Engineer: This site on the medium/long-chain acyl-CoA thioesterase YigI mixes hydrophobic side chains with charged and polar ones across a helix and a strand. How does a 74-residue minibinder cover the greasy surface without leaving polar groups unpartnered?

Target: MPDHIHPDTIARMTAAFARQGIMQTLGVTIAEVTAGRVTLTLPFRTDLTQHHGFLHAGVVTTVMDSAAGFAAFTLMDDAAEVLTAEFKASFLNPARGDHFRMVGEVVKSGRTLSFAEARAYAVTGDGEVLIATLTATMMAVRNPALRQGA

Starting binder: SLEEKLFNEFVEYAKEKLKDFPGVEPYQFEDEDGRLHFFLMYEGKMFIFALSQQMAKDLEEAKKRLEEFLKSIQ

Co-folded model of the target and the binder:
């Protein structure tokens, strides 16, 4: 059952999410979590836009990266923290909507490297539009300094 | 603190609303940094409405988000 996840893993993930200051700055919240899959959302805000009034591509990328990273985090052992090694983002449609959903999913997990993807959607009352995709390599790090660095 | 008071007020509100939704399981905890968190589990999935004390600062918005979730699963 791909959507079942232990509450202890949820607790570790939400604590890690709370330490990520940029999520607080952007107003990002966690919508859903299952094993290997994380959905993040944020509302449209004019102070996050680029010069044509769309959500800035950097914001979209930041949230997709986080969704992918947290998706990988849900499959890692208790000693691991997640870092992004690389990603590539592709922007398909203007980021125009009332709010945005970024869905991160693990494609392949390993002890050290995990390969993840993310998709970003602009949401309105009429439905949602895929605005961007991301592929990423995530690294599990088991360094005591990183585990203590809240 | 005011943030802690508002968080606790939200949690009490949520518990009252959840009496009508027995399939929804609430959880709360304090993390290593002293932040208070609240999340819900429904059908083996996690749904988060008051992630931390800072989210509960806007008590009315937190209540609205909870109501929207509960409406979506009825």
């Amino acid at each position: 059952m791909p959507d079942h996840i232990h509450p202890d893993t949820i607790a570790r993930m939400t604590a890690a999410f709370a330490r990520q200051g940029i999520m607080q700055t952007l107003g990002v919240t966690i919508a859903e979590v299952t094993a290997g899959r994380v959905t993040l959302t944020l509302p449209f805000r004019t102070d996050l836009t680029q010069h044509h009034g769309f959500l800035h591509a950097g914001v979209v990328t930041t949230v997709m990266d986080s969704a992918a990273g947290f998706a990988a985090f849900t499959l890692m052992d208790d000693a691991a923290e997640v870092l992004t090694a690389e990603f590539k983002a592709s922007f398909l449609n203007p980021a125009r909507g009332d709010h945005f959903r970024m869905v991160g999913e693990v494609v392949k997990s390993g002890r050290t490297l995990s390969f993840a993807e993310a998709r970003a959607y602009a949401v309105t009352g009429d439905g949602e539009v895929l605005i961007a995709t991301l592929t990423a390599t995530m690294m599990a790090v088991r360094n005591p300094a990183l585990r203590q660095g809240a | 603190s005011l943030e802690e008071k508002l968080f606790n007020e939200f949690v009490e509100y949520a518990k009252e609303k959840l009496k009508d939704f027995p399939g929804v399981e609430p959880y709360q905890f304090e993390d290593e940094d002293g932040r208070l968190h609240f999340f819900l589990m429904y059908e083996g999935k996690m749904f988060i409405f008051a992630l931390s004390q800072q989210m509960a600062k806007d008590l009315e918005e937190a209540k609205k988000r909870l109501e929207e979730f509960l409406k979506s699963i009825q």

Analyst: The structures, and each change's effect on binding, are computed rather than measured. The binder starts with its sheet against the site: its Y27, F29, F39 and M41 cover the target's P7, I10 and A11, while its third strand meets the target's I30, E32 and V33.

Engineer: How does F47K look for binding?

Analyst: Promising: predicted binding improves greatly. In the third strand, F47 rests against the target's acidic E32. Lysine keeps that contact and adds a salt bridge, a plausible source of the gain. The pose also shifts: binder D33 loses its salt bridge to target R19, while binder H37 and G44 gain hydrogen bonds to target T14 and I5, respectively. This becomes the running best.

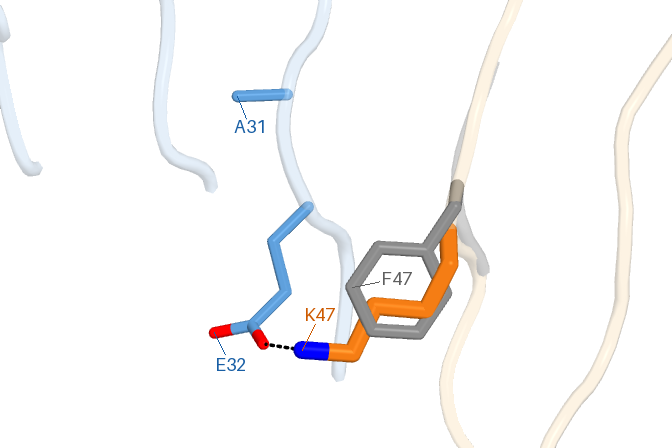
F47K beside target A31 and E32, with the old side chain gray, the new one orange and target residues blue. These views use one predicted model apiece and draw its polar contacts as dashes; the text follows the consensus of the predictions, so the two can differ.

Engineer: Give a verdict on D31W: tighter, looser or the same?

Analyst: Much looser, by prediction. In the first strand, D31 only grazes the target's A15 and A18. Tryptophan may be too bulky there, but the variant cannot be placed reliably, so its contacts are unknown.

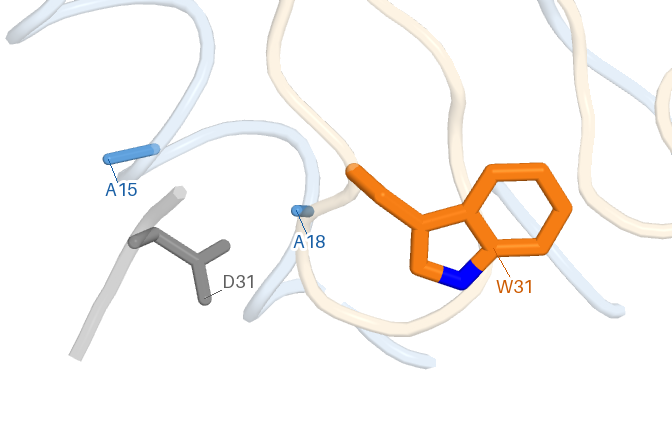
D31W near target A15 and A18, with the variant laid onto the earlier design's pose.

Engineer: Does M46R bind more tightly than the running best?

Analyst: No, predicted binding is far weaker. From the third strand, M46 nestles against the target's I10, I30, E32 and V33. Arginine keeps the backbone hydrogen bond to V33 but trades that packing for contact with target T34 and a salt bridge to target D3. The charge pair apparently cannot repay the lost hydrophobic contact.

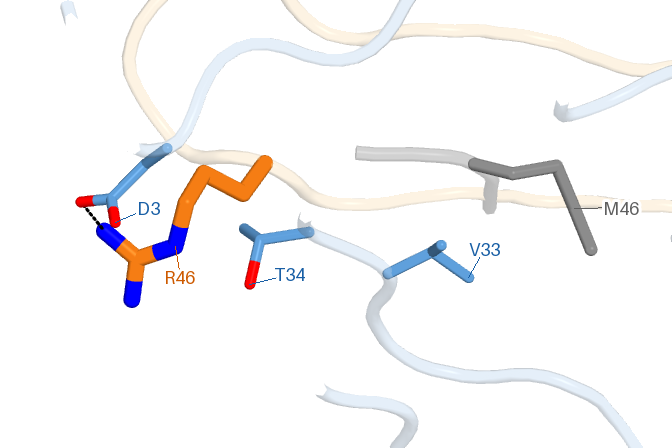
M46R with target D3, V33 and T34, the old binder laid onto the new pose.

Engineer: Predict the effect of L51F on complex formation.

Analyst: It is predicted to be strongly disfavored. L51, in the third strand, sits against the target's A18, whereas phenylalanine finds no lasting contact. Hydrogen bonds to target T14 and Q24 also disappear. The rigid ring may fit poorly in these surroundings.

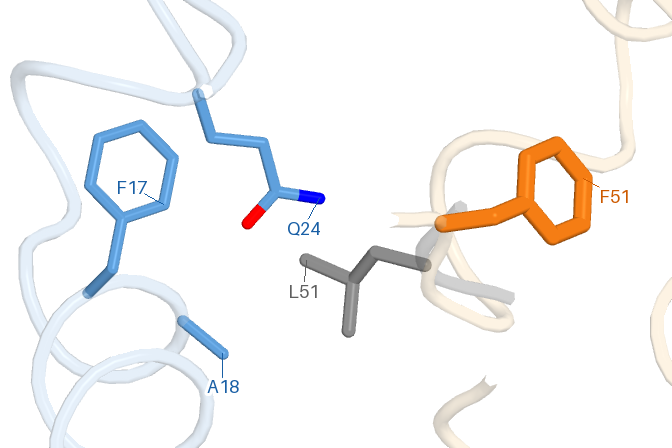
L51F near target F17, A18 and Q24.

Engineer: So if I introduce R65W, does binding go down?

Analyst: Yes, it drops sharply in the prediction. R65, in the third helix, just brushes the target's T29. Tryptophan packs against it, but binder H37 and Q53 lose their hydrogen bonds to target T14 and Q24. Better local packing may come at the expense of fit elsewhere.

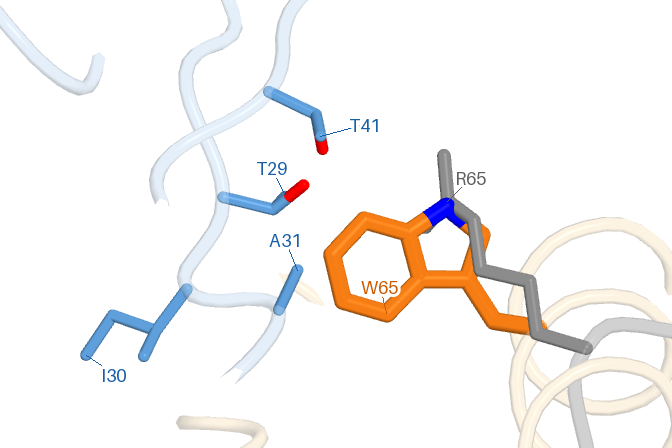
R65W near target T29, I30, A31 and T41.

Engineer: How do F29M and H37F look together?

Analyst: Poor; modelled binding deteriorates greatly. F29, in the first strand, covers the target's A11, and H37, in the second, hydrogen bonds to target T14. Phenylalanine cannot make that bond, and methionine replaces a flat ring with a flexible chain. No dependable pose emerges, and neither change can be blamed alone.

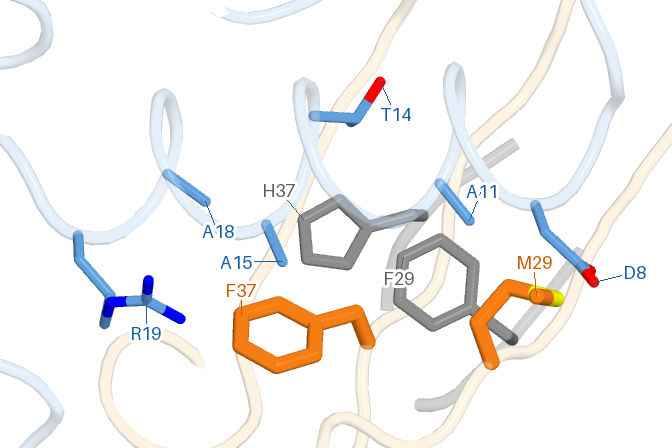
F29M and H37F near target A11, T14, A15 and A18.

Engineer: Your verdict on F39M with L51Q: tighter, looser or the same?

Analyst: Far looser, as computed. In the second strand, F39 spans the target's P7, I10 and A11, while methionine retains only I10. Glutamine at binder position 51 gives up target A18 and merely skims T14 and F17. Both changes reduce hydrophobic packing, a likely cost, but this trial cannot separate them.

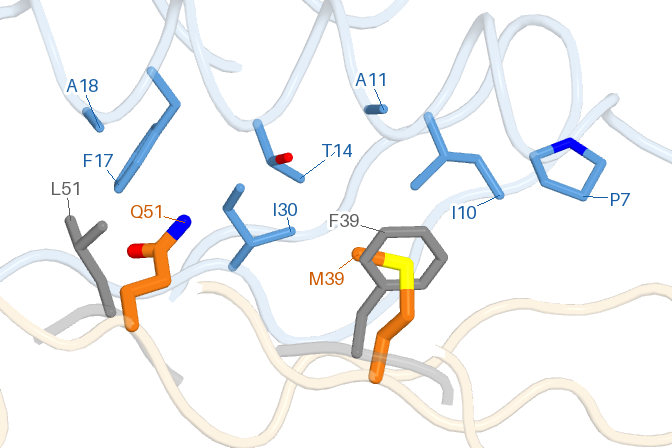
F39M and L51Q near target P7, I10, A11, T14, F17 and A18.

Engineer: Does M41Q hold the target more tightly than the running best?

Analyst: No, binding is expected to be much weaker. M41, in the second strand, lies against the target's I5. Glutamine hydrogen bonds to that residue's backbone and touches target I10, but the pose moves and binder M46 loses I10. A polar amide may unsettle this hydrophobic patch.

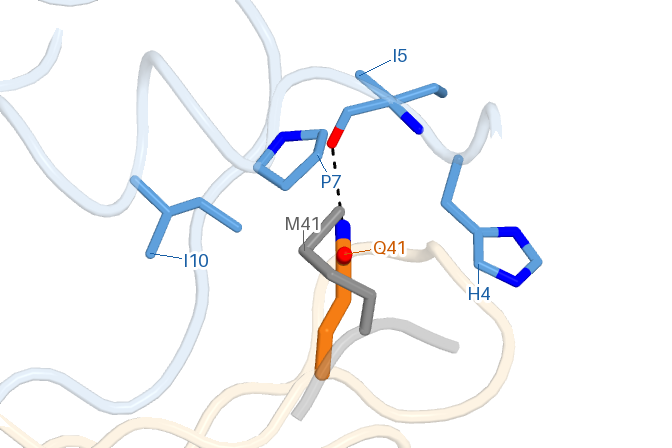
M41Q near target H4, I5, P7 and I10.

Engineer: What does M46G do to complex formation?

Analyst: It is predicted to be disfavored. Glycine preserves the backbone hydrogen bond to the target's V33, but all of methionine's packing vanishes and the binder shifts. Together with M46R, this suggests that backbone pairing needs the support of a hydrophobic side chain here.

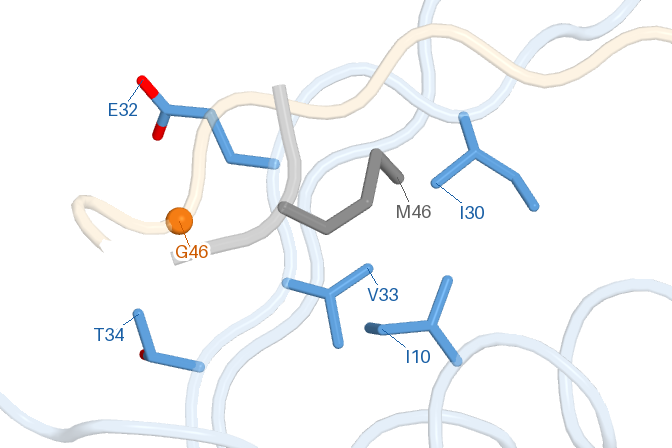
M46G near target I10, I30, E32, V33 and T34.

Engineer: If I introduce E43L, does binding go down?

Analyst: Yes, predicted binding falls steeply. E43 sits in a binder loop, lightly touching the target's H4, and leucine makes no stable contact. Hydrogen bonds to target T14 and the V28 backbone are lost elsewhere. The loop may prefer a polar residue, though the local contacts do not explain so large a drop.

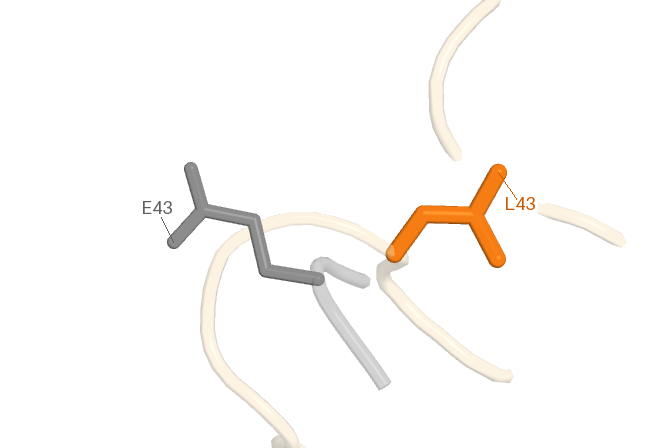
E43L, with no target residue close enough to be drawn.

Engineer: How does L51K look for binding?

Analyst: Poor, with a large predicted loss. Lysine abandons leucine's contact with the target's A18 and scarcely reaches Q24. Binder Q54 loses its hydrogen bonds to target Q24 and V28, and binder K57 comes near the like-charged target R45. Lost contacts and repulsion could both contribute. The running best still carries only F47K.

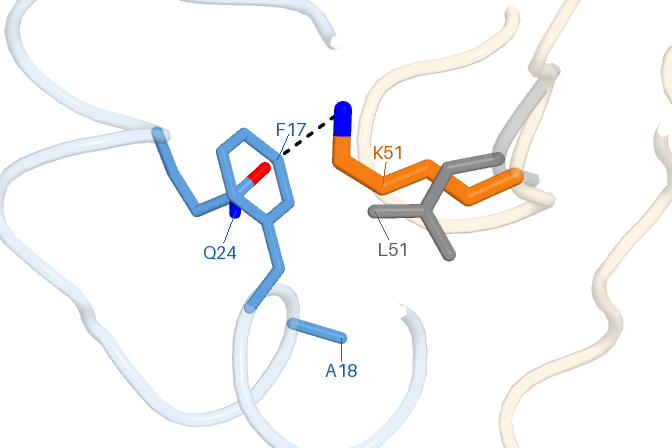
L51K near target F17, A18 and Q24.

Engineer: Give a verdict on F49H: tighter, looser or the same?

Analyst: Tighter, by prediction. In the third strand, F49 contacts the target's T14, F17 and I30. Histidine keeps T14 and I30, while binder H37 loses its hydrogen bond to T14. A smaller, more polar ring may suit the threonine's surroundings, though no new contact explains the gain. That H37 bond, also lost in many weaker variants, appears dispensable. F49H joins the running best.

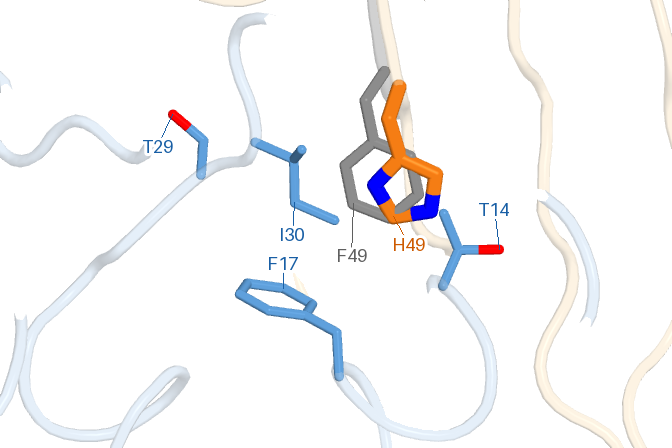
F49H near target T14, F17, T29 and I30.

Engineer: Does E30K bind more tightly than that running best?

Analyst: No, computed binding is essentially unchanged. Neither glutamate nor lysine at this first-strand position keeps contact with the target, which probably explains why reversing the charge matters so little. The change is not kept.

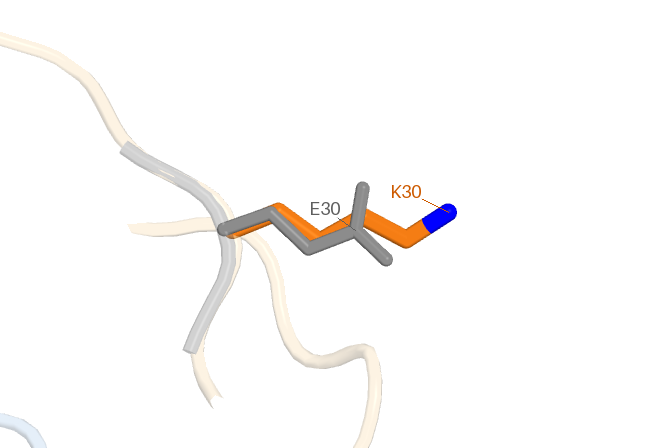
E30K, with no target residue near enough to be shown.

Engineer: Predict the effect of L51Y on complex formation.

Analyst: It is predicted to be about the same. Tyrosine retains the target's A18 and adds F17, perhaps offset by lost packing on target E32 and a lost hydrogen bond from binder Q53 to the A18 backbone. A ring can therefore fit here. The contrast with L51F could reflect the hydroxyl or the histidine now at binder position 49. The running best keeps leucine.

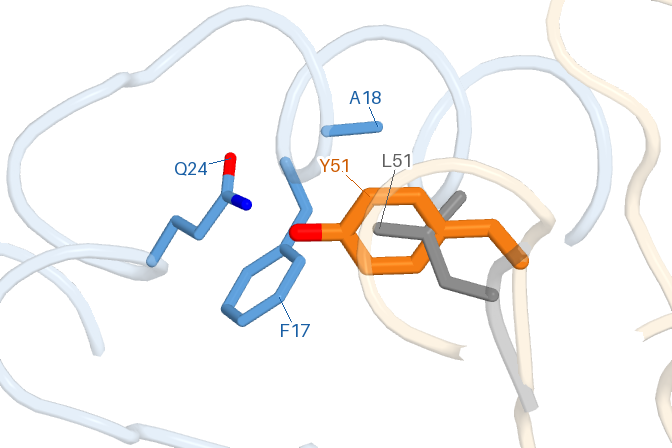
L51Y near target F17, A18 and Q24.

Engineer: So if I introduce I48F and L51Y together, does binding go down?

Analyst: No, predicted binding goes up. Tyrosine again covers the target's F17 and A18, while third-strand position 48 only grazes target A31 with either side chain. Binder K45 gains a salt bridge to target E32. Since L51Y alone is neutral, I48F seems to contribute, by itself or with the tyrosine, perhaps by adjusting how the strand sits. Both changes are carried forward.

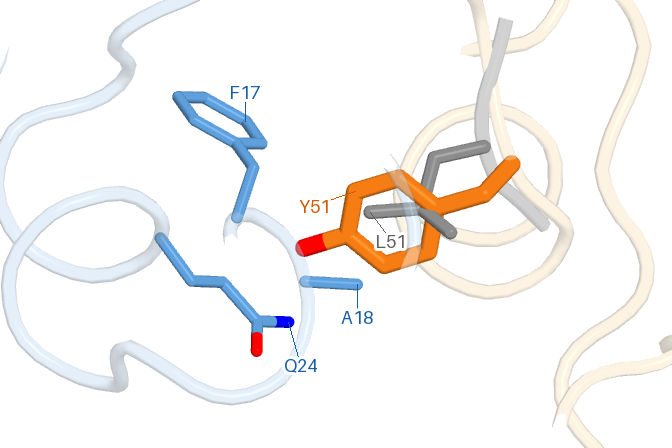
L51Y in the paired trial, near target F17, A18 and Q24.

Engineer: How does F29S look for binding?

Analyst: Unremarkable, with modelled binding about unchanged. Serine hardly reaches the target's A11, which phenylalanine covers, but binder D31 settles against target A15 and may compensate. The ring appears unnecessary here, though the running best keeps it.

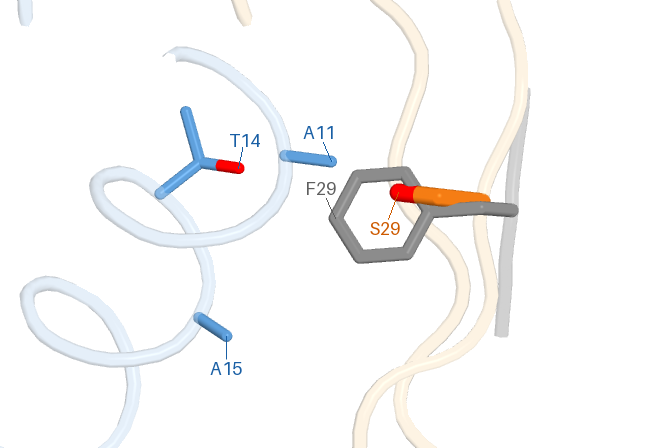
F29S near target A11, T14 and A15.

Engineer: Which design is best overall?

Analyst: The one carrying F47K, I48F, F49H and L51Y. It is predicted to bind far better than the start, and its interface is modelled with confidence.

Final binder: SLEEKLFNEFVEYAKEKLKDFPGVEPYQFEDEDGRLHFFLMYEGKMKFHAYSQQMAKDLEEAKKRLEEFLKSIQ

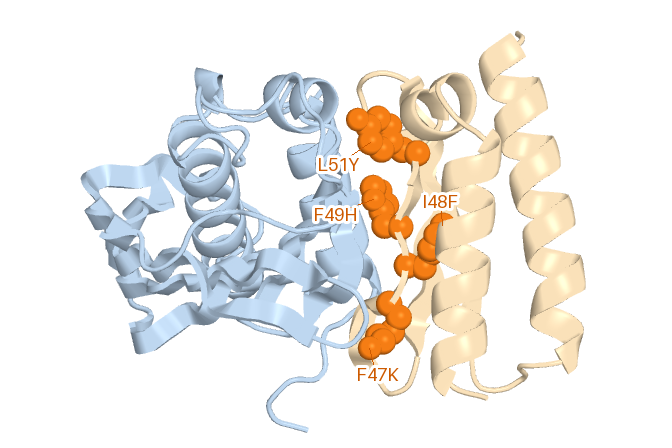
The whole final complex, with the target pale blue, the binder pale orange and side chains that differ from the start as orange spheres.

Engineer: What does this target want from a binder?

Analyst: The predictions favor a sheet with hydrophobic packing and a positive charge facing the target's E32, supplied by binder K47 and joined by K45. Binder M46 covers target I10, I30 and V33 while pairing with the V33 backbone, and binder F39 and M41 cover target I5, P7 and I10. They also favor histidine at binder position 49 against target T14 and I30, and leucine or tyrosine at 51 against target A18, with the tyrosine and binder F48 pairing doing best.

They disfavor arginine or glycine at binder position 46, glutamine at 41, tryptophan at 31 or 65, and leucine in the loop at 43. Lysine and phenylalanine at 51 also fare badly, at least alongside binder F49. A new salt bridge or hydrogen bond is not expected to help when it displaces the packing on the target's hydrophobic patch.